Researcher: What surface does this nanobody cover on its target, a polymerase beta nucleotidyltransferase domain-containing protein from Halobacteroidaceae?

Target: MNLNIYNEKIKDICEKEGIELMGVFGSVARGEEKDNSDIDIIIKYKKSDKSLFDLIRLENELTKLFGRKVDLLTDNSISPYIIDNVEKDLKLLYS

Starting nanobody: DVQLQASGGGSVQAGGSLRLSCVASQNLTNFIYVGWYRQVPGSQRERVALILLSTISYAGSVEGRFTISRDNAKNSIYLQMNNLKPEDSAVYYCRARGFGDYWGQGTQVTVSS

Predicted structure:
């Protein structure tokens, strides 16, 4: 899946939502996704004032944009398992 | 076109300390993660320490002895290595990942017993 076709819309969303960084990891980042694979997205907000509702709203907006379910992670939800996967696959979409 | 320049390696006796530095040619805010890796001849390069966003992770063999940090104002990544052991001897490489995946040239650390 080529996420580069969404670059301008990703920029618009990130600016609107106050996102400092957005990256993709997992099978989509490797180009190994199956037809209904989720898109694993990790973000950092500029400010630490975002609610769970803000995260759900963003996740839904990205899901509509990509036409696939987005699993959205922040730096507060990073586990040791995620670190190993992110290290292997992570690609930056916005900064 | 991103360059990482690693420095601070050298020879030290066991129990000693060294501080590694890695200077990036671009702002560190352009990278989603930074880290330090090490390699001994004949082995695969192994992760020593990583900063992913605000999360820090260490290899078990160095936890409590090594500290990774970064200074965005100086575009620099550091590895403070305390209580060094002979098994810490290796070439140490810094890494930064953003739109691309960049590695420093390495700096040799040699710990003598």
């Amino acid at each position: 899946m080529n996420l580069n076709i969404y670059n301008e819309k990703i920029k618009d969303i990130c600016e609107k939502e106050g996102i400092e960084l957005m990256g993709v990891f997992g099978s989509v980042a490797r180009g190994e996704e199956k037809d209904n694979s989720d898109i694993d997205i990790i973000i950092k907000y500029k400010k630490s004032d975002k609610s769970l509702f803000d995260l759900i709203r963003l996740e839904n907006e990205l899901t509509k944009l990509f036409g696939r379910k987005v699993d959205l992670l922040t730096d507060n939800s990073i586990s040791p398992y995620i670190i190993d996967n992110v290290e292997k696959d992570l690609k930056l979409l916005y900064s | 076109d991103v360059q990482l320049q690693a420095s601070g390696g050298g020879s030290v006796q066991a129990g000693g300390s060294l501080r590694l530095s890695c200077v990036a040619s671009q702002n560190l805010t352009n990278f989603i993660y930074v880290g330090w890796y090490r390699q001994v001849p004949g082995s695969q390069r192994e992760r020593v320490a990583l900063i992913l966003l605000s999360t820090i992770s260490y290899a078990g063999s160095v936890e409590g002895r090594f500290t990774i940090s970064r200074d965005n104002a100086k575009n620099s990544i550091y590895l403070q290595m305390n209580n060094l052991k002979p098994e810490d001897s290796a070439v140490y490489y810094c890494r930064a990942r953003g739109f691309g995946d960049y590695w420093g040239q390495g700096t040799q650390v040699t710990v003598s017993s």

Modeller: It covers hydrophobic strand and helix residues bordered by acidic side chains. The structures and binding effects are all predictions from modelled interfaces, with nothing measured. Numbering is sequential along each chain. Mutations are always in the binder, and the residues they contact are the target's. Each mutant is compared with the incumbent, the best design so far.

Researcher: Take phenylalanine 31 to tyrosine, leucine 50 to tryptophan and phenylalanine 99 to valine.

Modeller: Phe31 grazes Leu21, Leu50 grazes Ile83, and Phe99 lies against Leu92, Leu93 and Tyr94. Predicted affinity decreases sharply. No reliable binding arrangement emerges, so contacts cannot identify the cause.

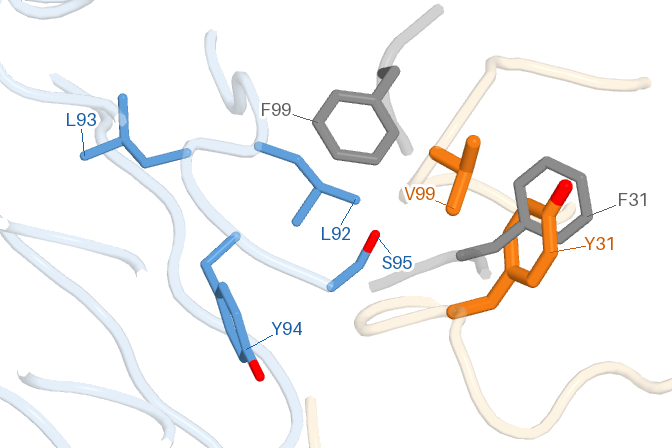
Phenylalanine 99 to valine and phenylalanine 31 to tyrosine, with target Leu92 to Ser95; old side chains are gray, new ones orange and the target blue. Each close-up shows one of several predicted models, with close polar atoms joined by dashes; the text goes by what most predictions agree on, which may be fewer bonds.

Researcher: Arginine 97 to glutamine, with phenylalanine 99 to tyrosine?

Modeller: Arg97, in CDR3, hydrogen-bonds to the Glu87 and Leu90 backbones, while Phe99 covers Leu92 to Tyr94. Predicted affinity holds steady. Gln97 keeps only the Glu87 bond, and Tyr99 trades Tyr94 packing for hydrogen bonding to Ser95, perhaps balancing the losses.

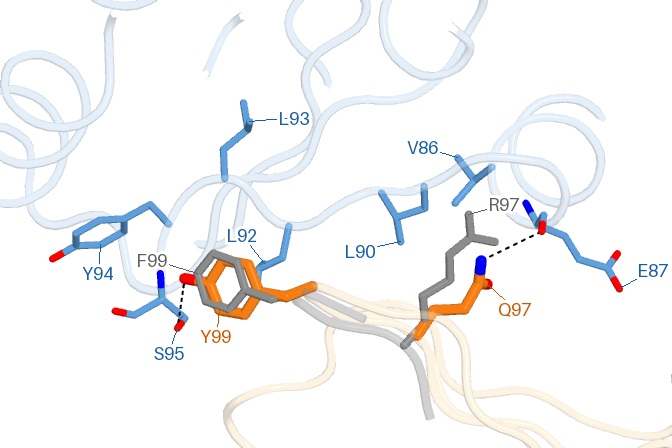
Arginine 97 to glutamine and phenylalanine 99 to tyrosine, with target Glu87, Leu90 and Ser95.

Researcher: Phenylalanine 31 to leucine and arginine 95 to glutamine?

Modeller: Phe31 skims Leu21, and Arg95 forms a salt bridge with Glu87. Little change is expected. Leu31 remains peripheral and Gln95 has no lasting contact, suggesting that this bridge is dispensable, perhaps because the binder's Arg47 also pairs with Glu87.

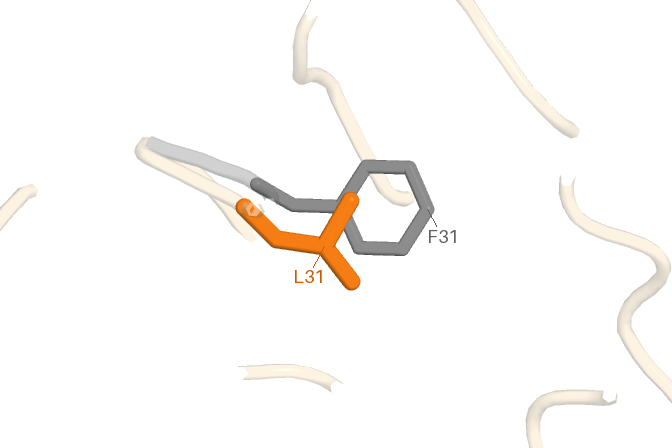
Phenylalanine 31 to leucine, with no target residue near enough to draw.

Researcher: Tyrosine 33 to isoleucine, plus phenylalanine 99 to valine?

Modeller: Tyr33, in CDR1, rests on Glu87 and Leu90, and Phe99 spans Leu92 to Tyr94. Predicted affinity is about the same. Ile33 adds Val86 while Val99 retains only Leu92, so hydrophobic gains may offset losses.

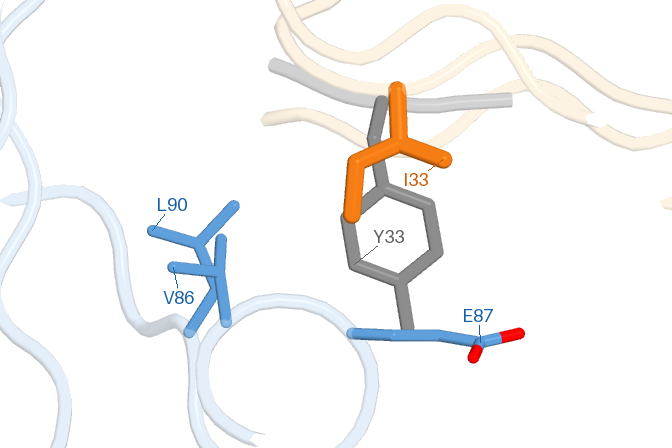
Tyrosine 33 to isoleucine, with target Val86, Glu87 and Leu90.

Researcher: What about tyrosine 33 to histidine, leucine 53 to glutamine and serine 54 to histidine?

Modeller: Tyr33 meets Glu87 and Leu90. In CDR2, Leu53 touches Ile42, Lys44 and Asp75, and Ser54 hydrogen-bonds to Asp75. This is expected to hurt badly. The complex cannot be modelled reliably; polar groups replacing hydrophobic packing may contribute.

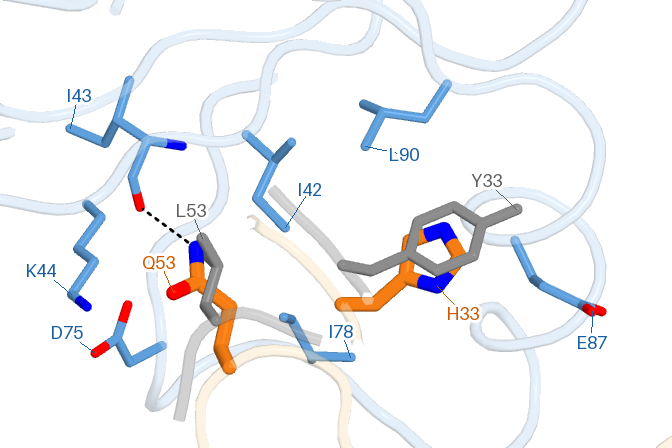
Leucine 53 to glutamine and tyrosine 33 to histidine, with target Ile42, Lys44, Asp75, Glu87 and Leu90.

Researcher: Tyrosine 33 to valine, with leucine 52 to proline?

Modeller: Tyr33 contacts Glu87 and Leu90, and Leu52 contacts Ile78 and Val86. There is a large decrease in predicted affinity. No dependable structure results, though proline's constrained backbone could distort CDR2.

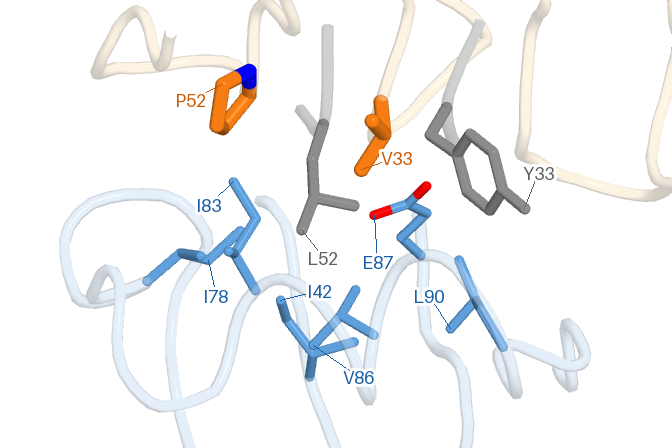
Leucine 52 to proline and tyrosine 33 to valine, with target Ile78, Val86, Glu87 and Leu90.

Researcher: Tyrosine 33 to arginine and glycine 98 to tyrosine?

Modeller: Tyr33 sits on Glu87 and Leu90, while Gly98 bonds backbone to backbone with Leu92. Predicted affinity decreases. Arg33 bonds to Glu87's backbone but leaves Leu90, Tyr98 merely leans on Leu92, and the binder's Tyr37 loses Glu87. The lost hydrogen bonds and packing may outweigh the new contacts.

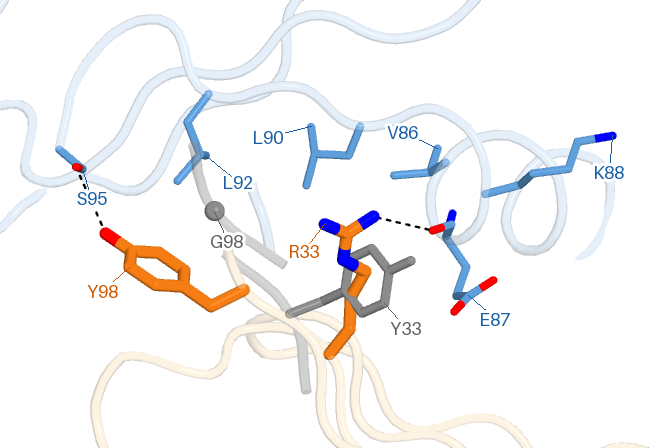
Tyrosine 33 to arginine and glycine 98 to tyrosine, with target Glu87, Leu90 and Leu92.

Researcher: Serine 54 to methionine, with glycine 98 to arginine?

Modeller: Ser54 hydrogen-bonds to Asp75, and Gly98 to Leu92's backbone. The pair is expected to hurt. Its placement is uncertain, but long side chains may crowd these close approaches.

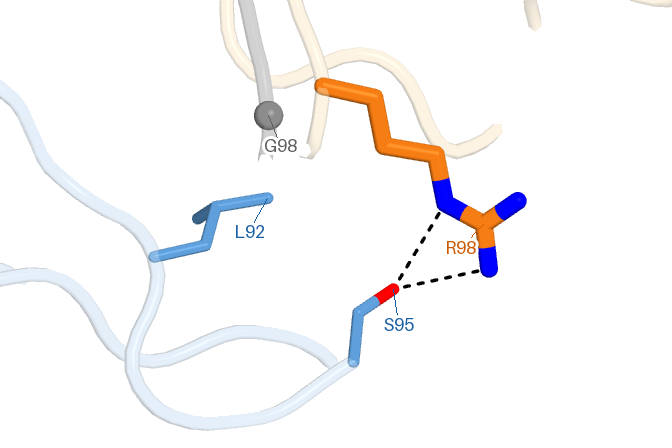
Glycine 98 to arginine, with target Leu92 and Ser95.

Researcher: Asparagine 30 to lysine, tyrosine 33 to phenylalanine and arginine 97 to lysine?

Modeller: Asn30 brushes Leu92 and Ser95, Tyr33 touches Glu87 and Leu90, and Arg97 bonds to both their backbones. Predicted affinity increases, making this the incumbent. Lys30 stays peripheral, Phe33 keeps the packing, and Lys97 holds only Leu90. The contacts leave the gain unexplained, though removing a hydroxyl may ease burial of the ring.

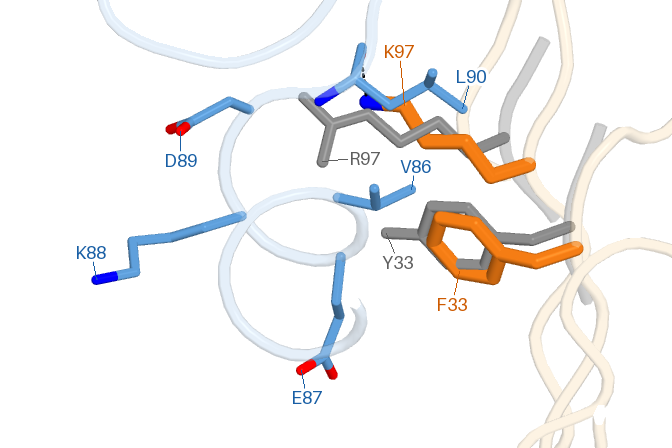
Arginine 97 to lysine and tyrosine 33 to phenylalanine, with target Val86 to Leu90.

Researcher: Isoleucine 32 to phenylalanine, plus leucine 52 to valine?

Modeller: Ile32 now touches Leu90 and Leu92, and Leu52 touches Ile42, Ile78, Ile83 and Val86. These are expected to help, and both are carried forward. Phe32 extends to Leu21, Ile42 and Val86, while Val52 keeps only Ile83. The ring plausibly fills hydrophobic space that the smaller valine vacates.

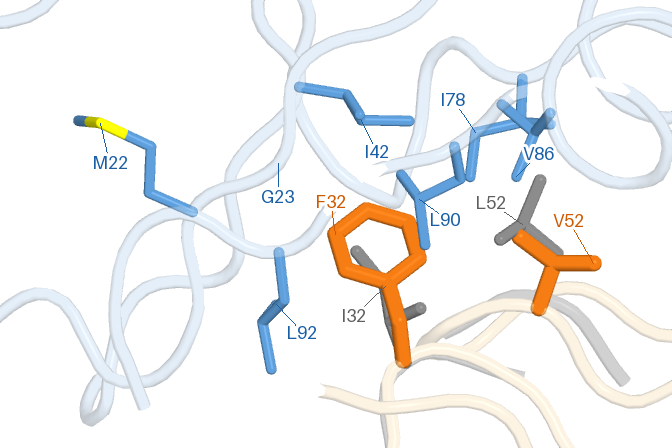
Isoleucine 32 to phenylalanine and leucine 52 to valine, with target Ile42, Ile78, Val86, Leu90 and Leu92.

Researcher: Phenylalanine 32 to tyrosine and leucine 50 to tyrosine?

Modeller: Phe32 occupies that hydrophobic patch, and Leu50 lies against Glu87. Predicted affinity decreases steeply. Tyr32 bonds to Leu90's backbone but loses Leu21, Ile42 and Val86. Tyr50 bonds to Asp84, while the binder's Tyr37 loses its Glu87 bond. The new hydrogen bonds apparently cannot repay the disruption.

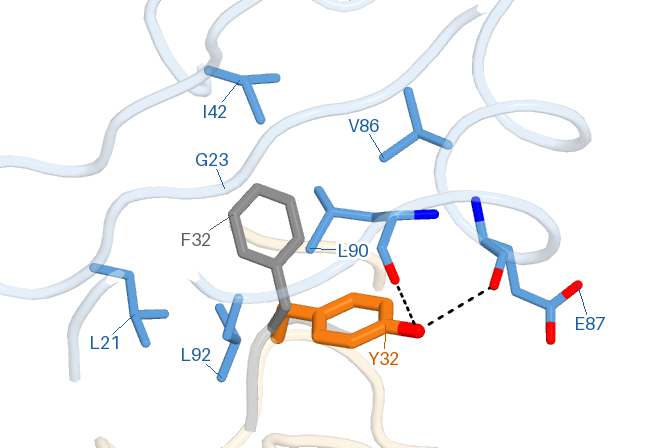
Phenylalanine 32 to tyrosine, with target Leu21, Ile42, Val86, Leu90 and Leu92.

Researcher: Serine 54 to glutamate, with phenylalanine 99 to valine?

Modeller: Ser54 bonds to Asp75, and Phe99 covers Leu92 to Tyr94. The mutant is expected to hurt greatly. Glu54 puts a negative charge beside Asp75, and Val99 reaches only Leu92. Repulsion is the likelier culprit, since an earlier mutant tolerates Val99.

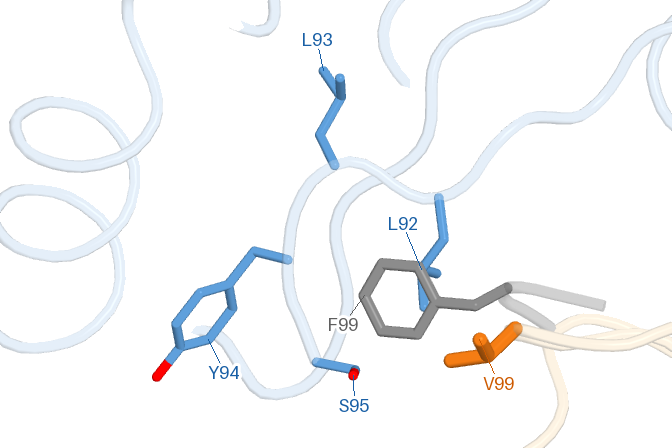
Phenylalanine 99 to valine, with target Leu92 to Ser95.

Researcher: Valine 52 to leucine and phenylalanine 99 to tyrosine?

Modeller: Val52 touches Ile83, and Phe99 lies along Leu92 to Tyr94. Predicted affinity decreases heavily. Leu52 regains Ile78 and Val86, but the binder's Phe32 and Phe33 both lose Val86, and Tyr99 only skims Leu92. Both residues are tolerated earlier, so leucine may now be competing with the rings for space.

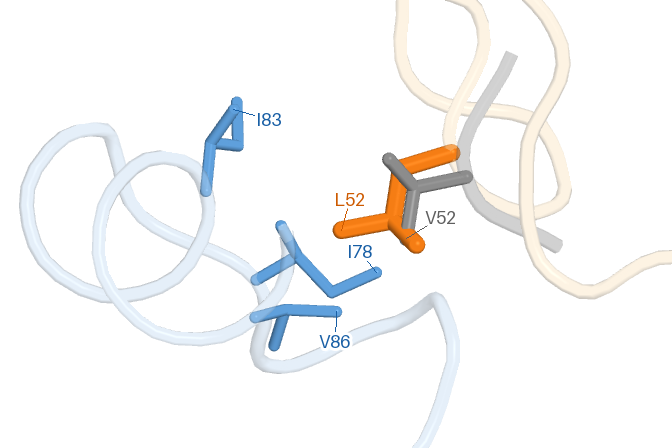
Valine 52 to leucine, with target Ile78, Ile83 and Val86.

Researcher: Valine 34 to methionine, plus threonine 55 to valine?

Modeller: Val34 has no persistent target contact, and Thr55 rests on Ile78. Predicted affinity increases, so this becomes the incumbent. Met34 likewise makes no lasting contact, and Val55 stays on Ile78. Replacing a hydroxyl with a methyl may suit that nonpolar partner, though methionine could contribute indirectly.

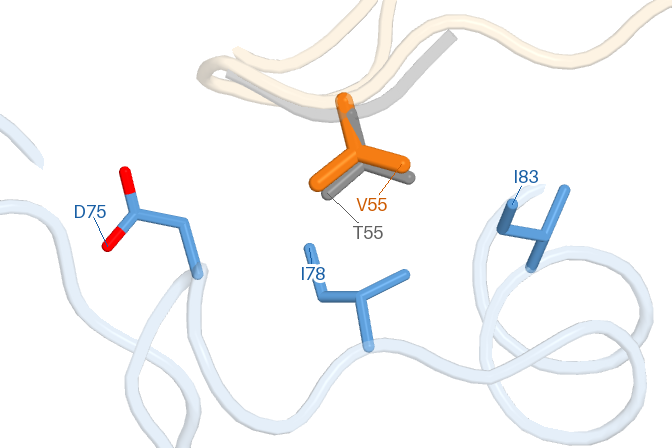
Threonine 55 to valine, with target Asp75, Ile78 and Ile83.

Researcher: Lysine 30 to glycine and lysine 97 to asparagine?

Modeller: Lys30 now leans on Ser95, and Lys97 on Leu90. Together they are expected to hurt. Both replacements make only glancing contact, and the binder's Phe33 loses Leu90, suggesting looser packing along this edge.

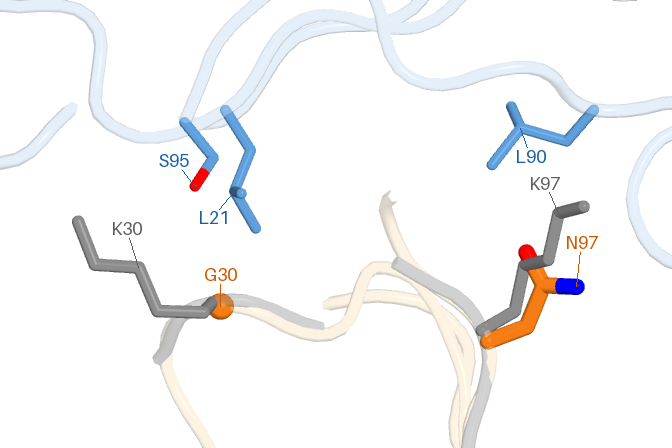
Lysine 30 to glycine and lysine 97 to asparagine, with target Leu21, Leu90 and Ser95.

Researcher: Valine 52 to lysine, with glycine 98 to arginine?

Modeller: Val52 meets Ile83, and Gly98 now just brushes Leu92. Predicted affinity decreases drastically. There is no trustworthy structure, but long, charged side chains may fit poorly against these hydrophobic residues.

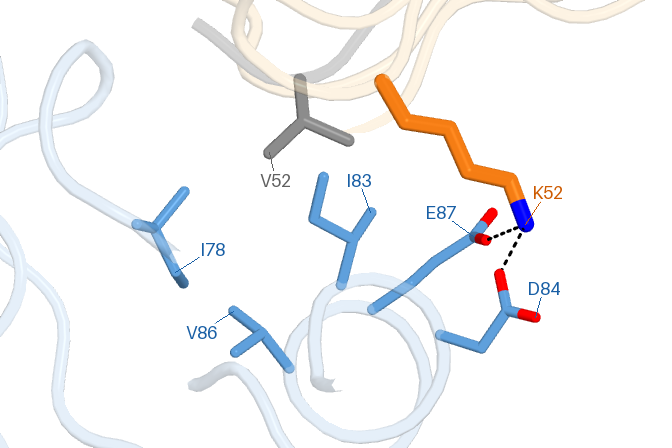
Valine 52 to lysine, with target Ile78, Ile83 and Val86.

Researcher: Phenylalanine 32 to leucine and serine 54 to arginine?

Modeller: Phe32 contacts Ile42, Val86, Leu90 and Leu92, and Ser54 bonds to Asp75. This is expected to hurt severely. Arg54 forms a salt bridge with Asp75, but Leu32 loses Ile42 and Val86 while picking up Leu21. Charge pairing apparently cannot offset the lost packing or arginine's bulk.

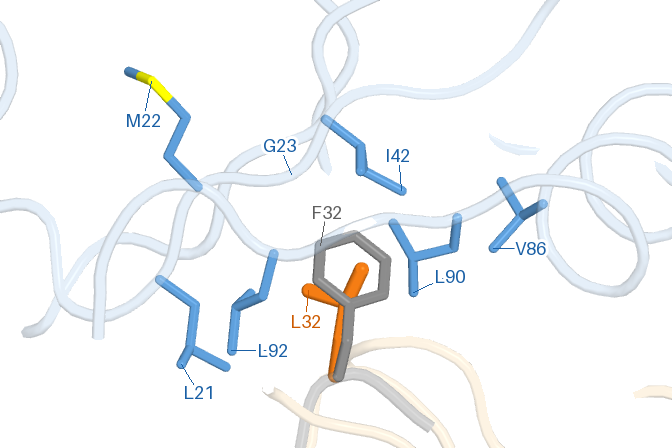
Phenylalanine 32 to leucine, with target Leu21, Ile42, Val86, Leu90 and Leu92.

Researcher: Which design is best overall?

Modeller: The incumbent carrying Lys30, Phe32, Phe33, Met34, Val52, Val55 and Lys97. Its interface is confidently modelled, and its predicted affinity is far above that of the starting nanobody.

Final nanobody: DVQLQASGGGSVQAGGSLRLSCVASQNLTKFFFMGWYRQVPGSQRERVALIVLSVISYAGSVEGRFTISRDNAKNSIYLQMNNLKPEDSAVYYCRAKGFGDYWGQGTQVTVSS

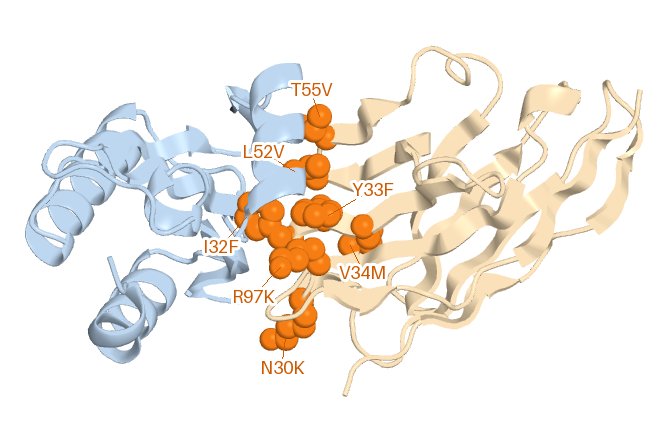
The final complex, with the target pale blue, the binder pale orange and side chains differing from the start as orange spheres.

Researcher: What does this target want from a binder?

Modeller: Every mutant combines mutations, so individual credit is uncertain. The predictions favor a hydrophobic center: the binder's Phe32 and Phe33 over target Ile42, Val86, Leu90 and Leu92, with a compact Val52 on Ile83, and Leu53 and Val55 on Ile78. Around it, they favor the binder's small Ser54 bonding to Asp75, framework Tyr37 and Arg47 engaging Glu87, Lys97 on Leu90, and Phe99 along Leu92 to Tyr94.

They disfavor large rings at binder position 50, bulky replacements at 54 and 98, charge at 33 or 52, and an acid facing target Asp75. Above all, they disfavor giving up central packing for an extra hydrogen bond or salt bridge.